# Fitting a nanobody to a MerR-type protein

The surface this nanobody covers is a patch of helices and neighbouring loops, where charged side chains lie among leucines and threonines. It belongs to an HTH merR-type domain-containing protein.

Target sequence: MTSGHPLPRDPEPSLTIAQVAERTGLSHDTLRYYEKAGLIERVGRTTGNQRRYDTADLAWLEFLLRLRETGMSIADMQCFARLRAEGDTTVADRLAMLREHRADLAGRIRALRRNAAALDDKIDHYERLLHERQTGTDGPA

Starting nanobody: QVQLVESGGGLVQPGRSLRLSCAASGYFNGFSPVAWYRQAPGKQRELVASINIKGGIKYADSVKGRFTISRDNGKNTVYLQMNSLKPEDTAVYYCNVGLVEYWGQGTQVTVSS

All structures and binding effects described here come from computational prediction, not from laboratory measurement. Numbering runs sequentially along each chain rather than following an antibody scheme. Each step mutates the parent sequence, meaning the best design so far, and is compared with it. The starting nanobody has no reliably predicted position on the target.

## The binding loops

Problem: What does Y27L+P33G, a pair of mutations in CDR1, do?

Solution: It is predicted to be damaging. Glycine generally loosens a backbone that proline restrains, but neither design docks convincingly, so contacts offer no explanation.

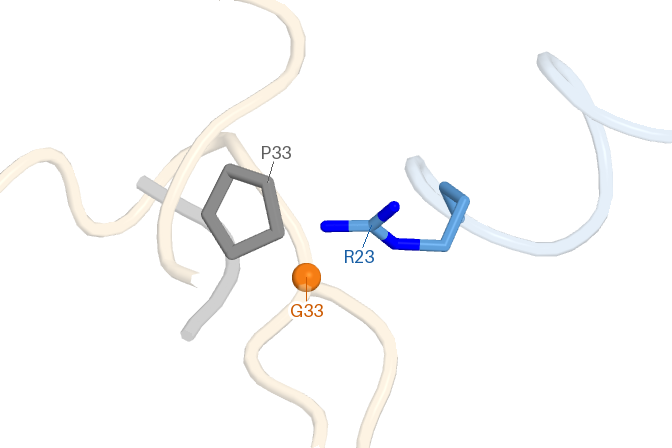
P33G is shown near target R23, with the old side chain gray, the new one orange and the target's residues blue. In every panel, a dashed line is a polar contact in that particular model; the text follows the consensus of the predictions, so the two can differ.

Problem: How does F31P+L99Y, spanning CDR1 and CDR3, fare?

Solution: It scores below the parent sequence. One loop loses an aromatic ring and the other gains one, but the placement remains too uncertain to interpret.

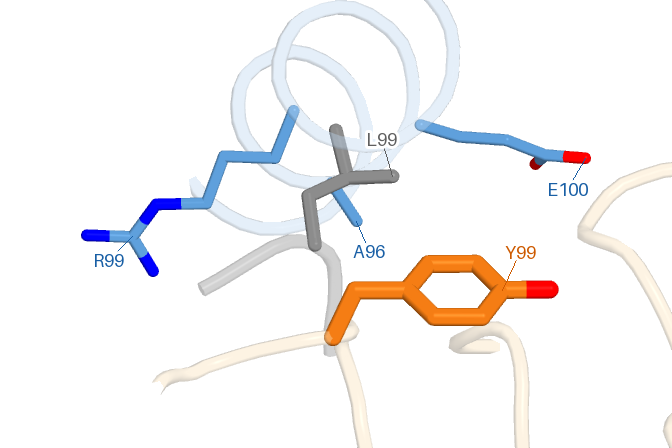
L99Y is shown near target A96, R99 and E100, with the old binder laid onto the new pose.

Problem: What happens with P33W in CDR1?

Solution: Predicted affinity is higher, and W33 is carried forward. The nanobody now has a credible pose, with the tryptophan against target R23. A broad aromatic ring suits arginine's flat, positively charged end, which may help settle the binder.

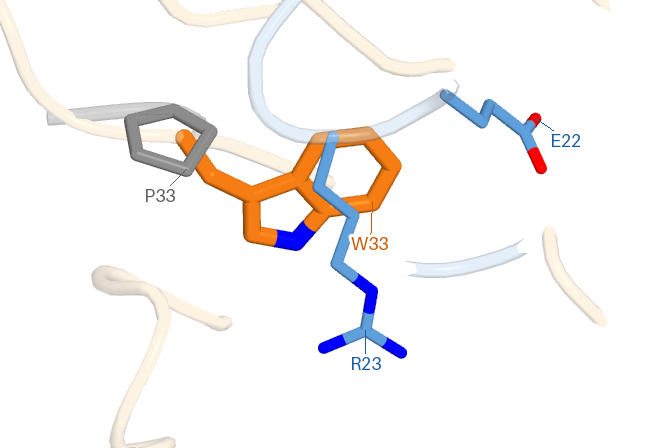
P33W is shown with target E22 and R23, the old binder superimposed on the new pose.

Problem: What comes of adding a hydroxyl to CDR1 through F28Y?

Solution: The modelled interaction gets stronger, and Y28 joins the parent sequence. F28 has no lasting contact, whereas the Y28 backbone hydrogen-bonds to target R66. Binder Y27 trades packing against target R66 for a hydrogen bond to target E62, and binder K54 gains a backbone-to-backbone bond with target T24. The hydroxyl probably acts indirectly, by changing how the loop sits.

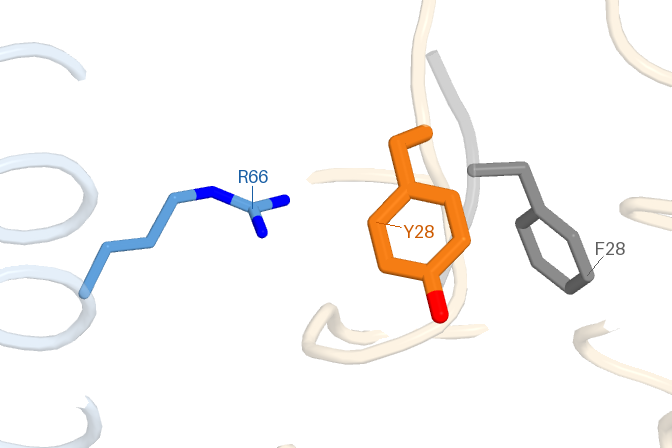
F28Y is shown beside target R66.

Problem: How does CDR1 respond to G30S?

Solution: Predicted affinity is lower. Neither residue steadily touches the target, yet the binder shifts, and target T24 loses both its packing with binder N52 and its backbone bond with binder K54. In this sequence, serine may favor a different loop shape.

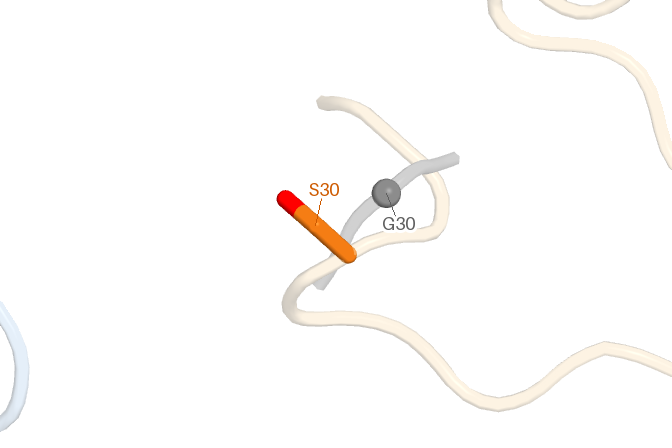
G30S is shown with no target residue close enough to draw.

## Around target R23 and E62

Problem: What follows from I53L+L99S, in CDR2 and CDR3?

Solution: The modelled interaction gets far weaker, and no reliable pose remains. In the parent sequence, I53 pairs its backbone with that of target R23 and rests on target T24. Binder L99 nestles among target R23, T24, L58, L61 and E62, with a backbone bond to the last. Serine is probably too small and polar for that hollow, though either mutation could contribute.

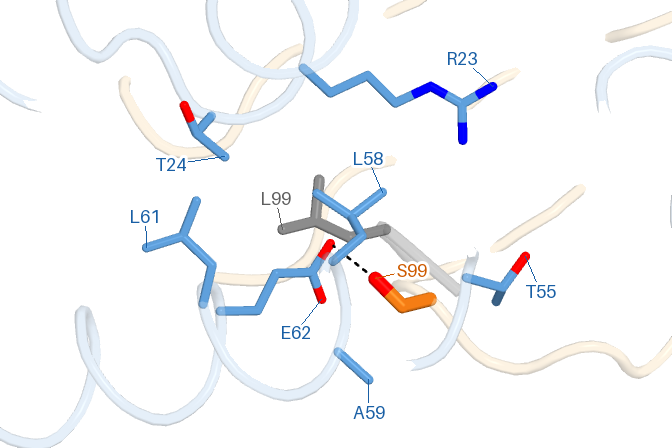
L99S is shown among target R23, T24, T55, L58, A59, L61 and E62.

Problem: What does Y27L do on its own?

Solution: It scores below the parent sequence. Y27 lies against target E62 and hydrogen-bonds to it, while leucine, lacking a polar group, finds no consistent partner. The backbone bonds from binder Y28 to target R66 and binder K54 to target T24 also disappear. New packing of binder V100 against target T55 apparently cannot compensate.

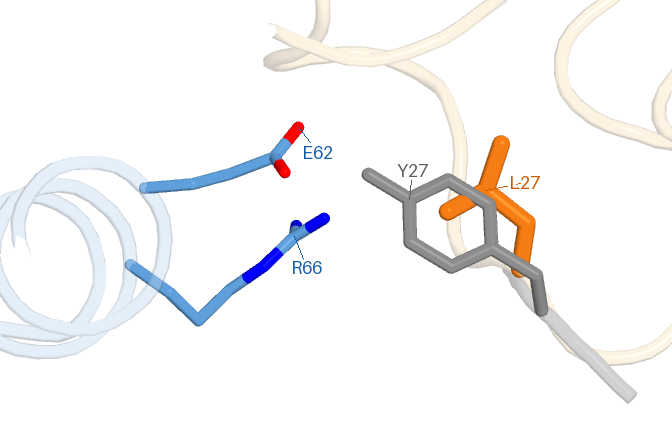
Y27L is shown with target E62 and R66.

Problem: What is the effect of W33A in CDR1?

Solution: It is predicted to be severely damaging. Alanine only grazes target R23, and binder Y27 and L99 lose their hydrogen bonds to target E62. Binder N96 and the G98 backbone do gain bonds to that arginine, but these seem a poor substitute for the ring.

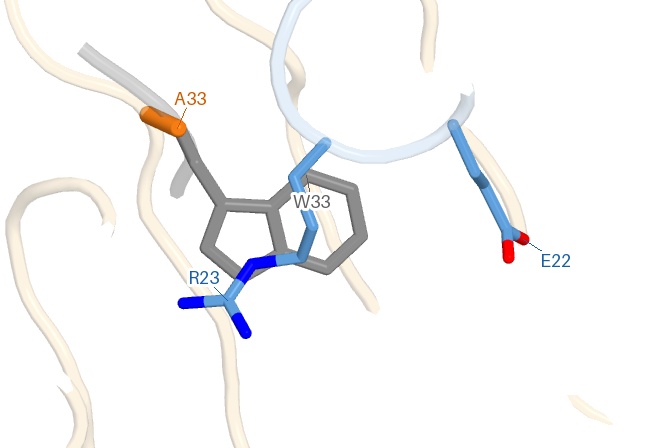
W33A is shown with target E22 and R23.

Problem: Where does Y28R+L99I, in CDR1 and CDR3, leave the design?

Solution: Predicted affinity is much lower. Binder R28 loses the backbone bond to target R66, and I99 reaches only target L58 and E62. Binder K54 loses its bond to target T24, although binder E101 gains packing against target R23. Isoleucine branches closer to the backbone than leucine and may fit less well, but the two mutations cannot be separated here.

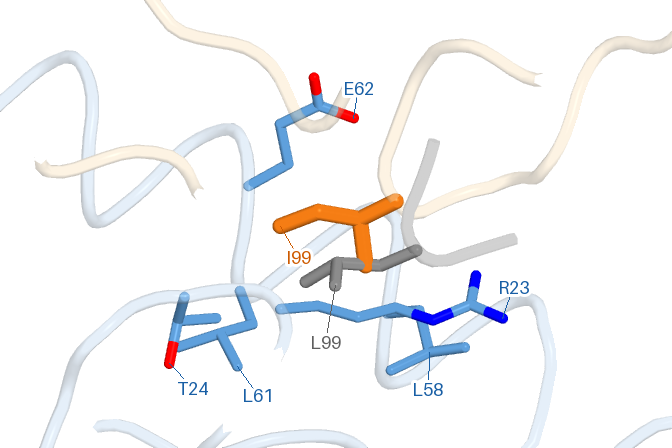
L99I is shown among target R23, T24, L58, L61 and E62.

## CDR3 and its surroundings

Problem: What does E101W, exchanging an acid for an aromatic ring, bring?

Solution: The modelled interaction gets weaker. A salt bridge with target R23 gives way to packing against target L15 and R23, while binder Y28, K54 and L99 lose their backbone bonds to the target. Accommodating the bulky ring may disturb the wider interface.

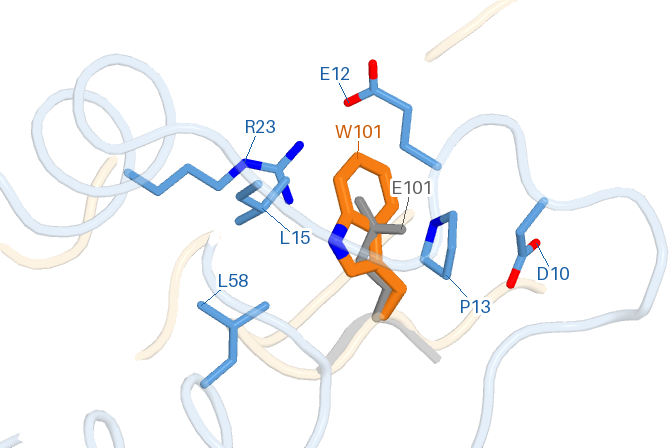
E101W is shown with target D10, E12, P13, L15, R23 and L58.

Problem: And what about E101A at the same position?

Solution: It is predicted to be tolerated, scoring about level with the parent sequence, which keeps E101. The pose moves, and alanine merely brushes target D10 and R23. The salt bridge thus appears dispensable, suggesting that tryptophan's difficulty is its bulk more than the missing charge.

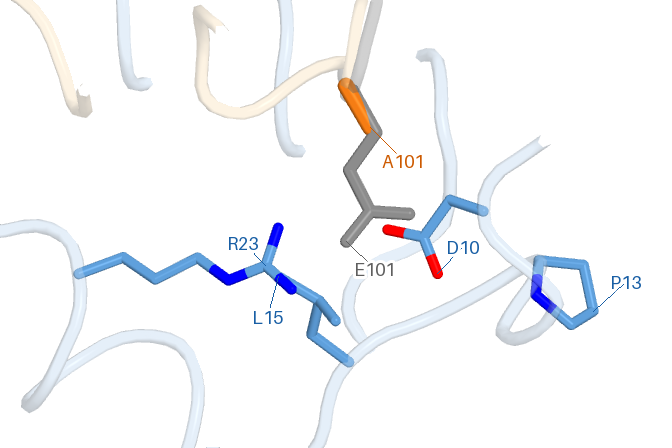
E101A is shown with target D10, P13, L15 and R23.

Problem: How does F31K+L99F, in CDR1 and CDR3, compare?

Solution: It scores far below the parent sequence and cannot be placed with confidence. Beforehand, F31 lies against target L65, R66 and E69, with a backbone bond to that arginine, and L99 fills its hollow. Lysine might be repelled by target R66, and phenylalanine might fit the hollow poorly. This step cannot distinguish the two.

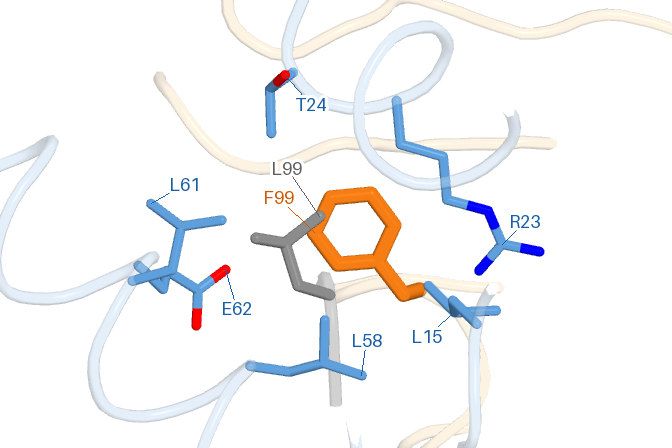
L99F is shown with target L15, R23, T24, L58, L61 and E62, the variant laid onto the earlier design's pose.

## CDR1 and target R66

Problem: What happens when CDR1 takes S32W?

Solution: Predicted affinity is far lower. Serine only skims target E62 and R66, while tryptophan presses against the arginine and the binder moves. Binder V100 gains contact with target T55, but binder Y27, Y28 and K54 lose their hydrogen bonds to the target. There seems to be too little room for the ring.

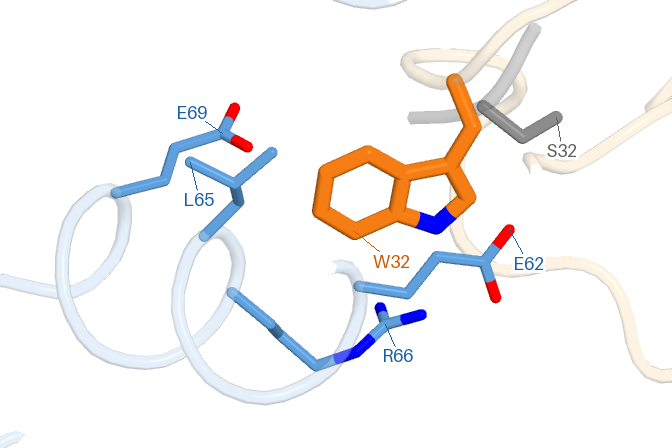
S32W is shown with target E62, L65, R66 and E69.

Problem: What do the neighbouring mutations N29I+G30S do together?

Solution: The pair is predicted to be advantageous, and both enter the parent sequence. Binder position 29 has no stable target contact before or after, but the S30 backbone now hydrogen-bonds to target R66. Since G30S alone scores below the same parent sequence, isoleucine may shape the loop so that this bond can form. N29I alone is untested.

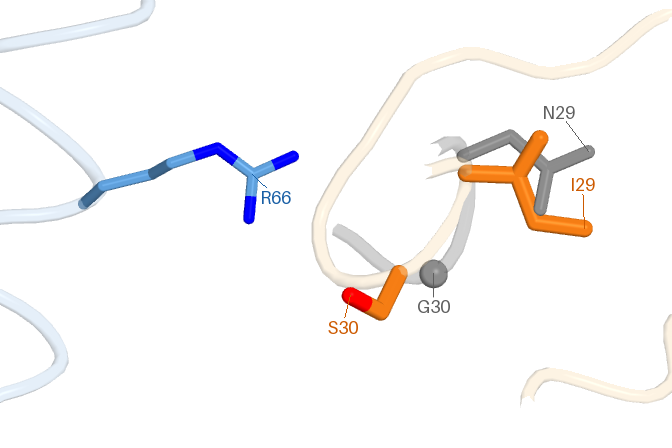
N29I+G30S is shown beside target R66.

## The CDR1 and CDR3 face

Problem: What does L99F do as a single mutation?

Solution: The modelled interaction gets much weaker. Phenylalanine still touches target R23, L58 and E62, but lacks leucine's packing with target T24 and L61 and its backbone bond to target E62. The pose shifts, bringing binder K58 against target E22 and binder W103 against target P8, while binder V100 leaves target L58. The hollow appears to select for shape as well as hydrophobicity.

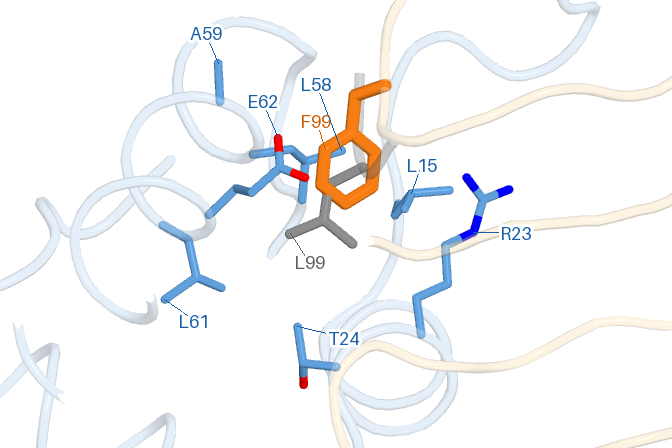
L99F is shown among target L15, R23, T24, L58, A59, L61 and E62.

Problem: How does Y28F+W33A in CDR1 turn out?

Solution: It is predicted to be damaging. Binder F28 keeps the backbone bond to target R66, so that bond needs no hydroxyl here. A33 still contacts target R23, binder N96 and G98 gain hydrogen bonds to it, and binder N52 meets target G25. These contacts do not explain the decline, although it agrees with the earlier preferences for Y28 and W33.

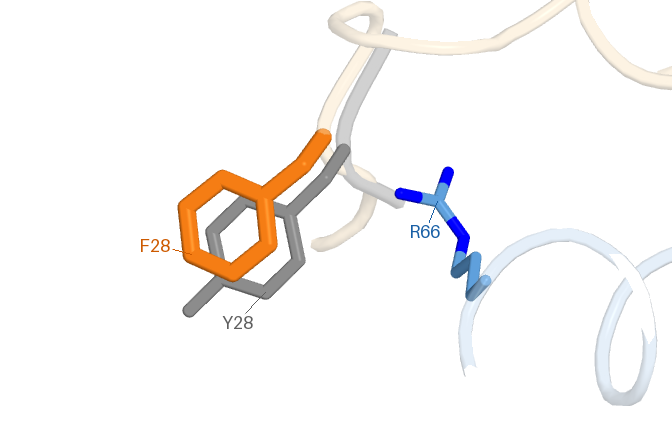
Y28F is shown beside target R66.

Problem: What comes of shortening an acidic CDR3 side chain with E101D?

Solution: Predicted affinity is essentially unchanged, and the parent sequence stays as it is. Aspartate keeps the salt bridge to target R23 without glutamate's packing against it. As with alanine, the position seems to accept a smaller residue.

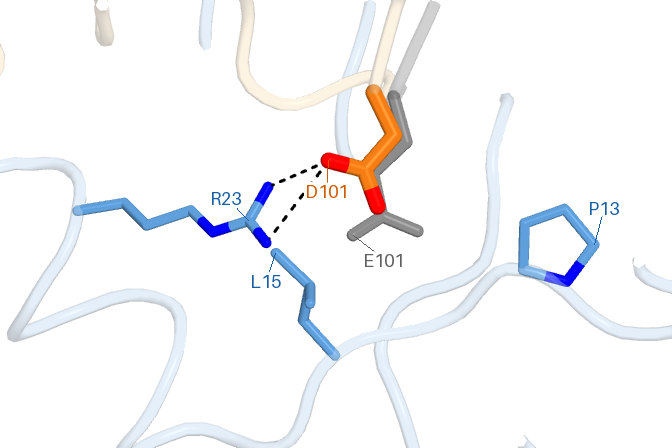
E101D is shown with target P13, L15 and R23.

## The whole interface

The best design carries F28Y+N29I+G30S+P33W. It scores far above the starting nanobody, and its interface is predicted with moderate confidence.

Final nanobody: QVQLVESGGGLVQPGRSLRLSCAASGYYISFSWVAWYRQAPGKQRELVASINIKGGIKYADSVKGRFTISRDNGKNTVYLQMNSLKPEDTAVYYCNVGLVEYWGQGTQVTVSS

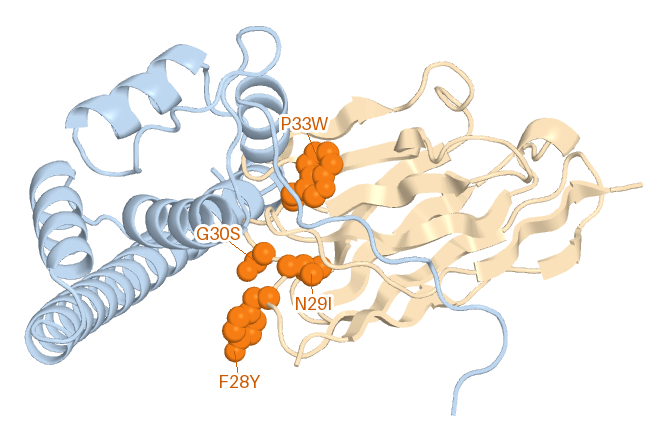
The final complex is shown with the target pale blue, the binder pale orange and the side chains that differ from the start as orange spheres.

What, then, does this target want from a binder? The predictions favor leucine at binder position 99, fitted among target R23, T24, L58, L61 and E62, and tryptophan at position 33 against target R23. They favor tyrosine at position 27, able to both touch and hydrogen-bond to target E62. They also favor Y28 together with the I29 and S30 pair, which appears to present the CDR1 backbone to target R66.

In the final model, the backbones of binder I53 and K54 bond to those of target R23 and T24. Binder Y37 hydrogen-bonds to target R23, binder K58 forms a salt bridge with target E22, and binder F31 rests on target E69, though none of these binder positions is tested alone.

The predictions argue against phenylalanine at binder position 99, alanine at 33, leucine at 27, tryptophan at 32 or 101, and S30 without I29. Position 101 accepts glutamate, aspartate or alanine. Overall, they favor side chains that fit while preserving the surrounding backbone hydrogen bonds.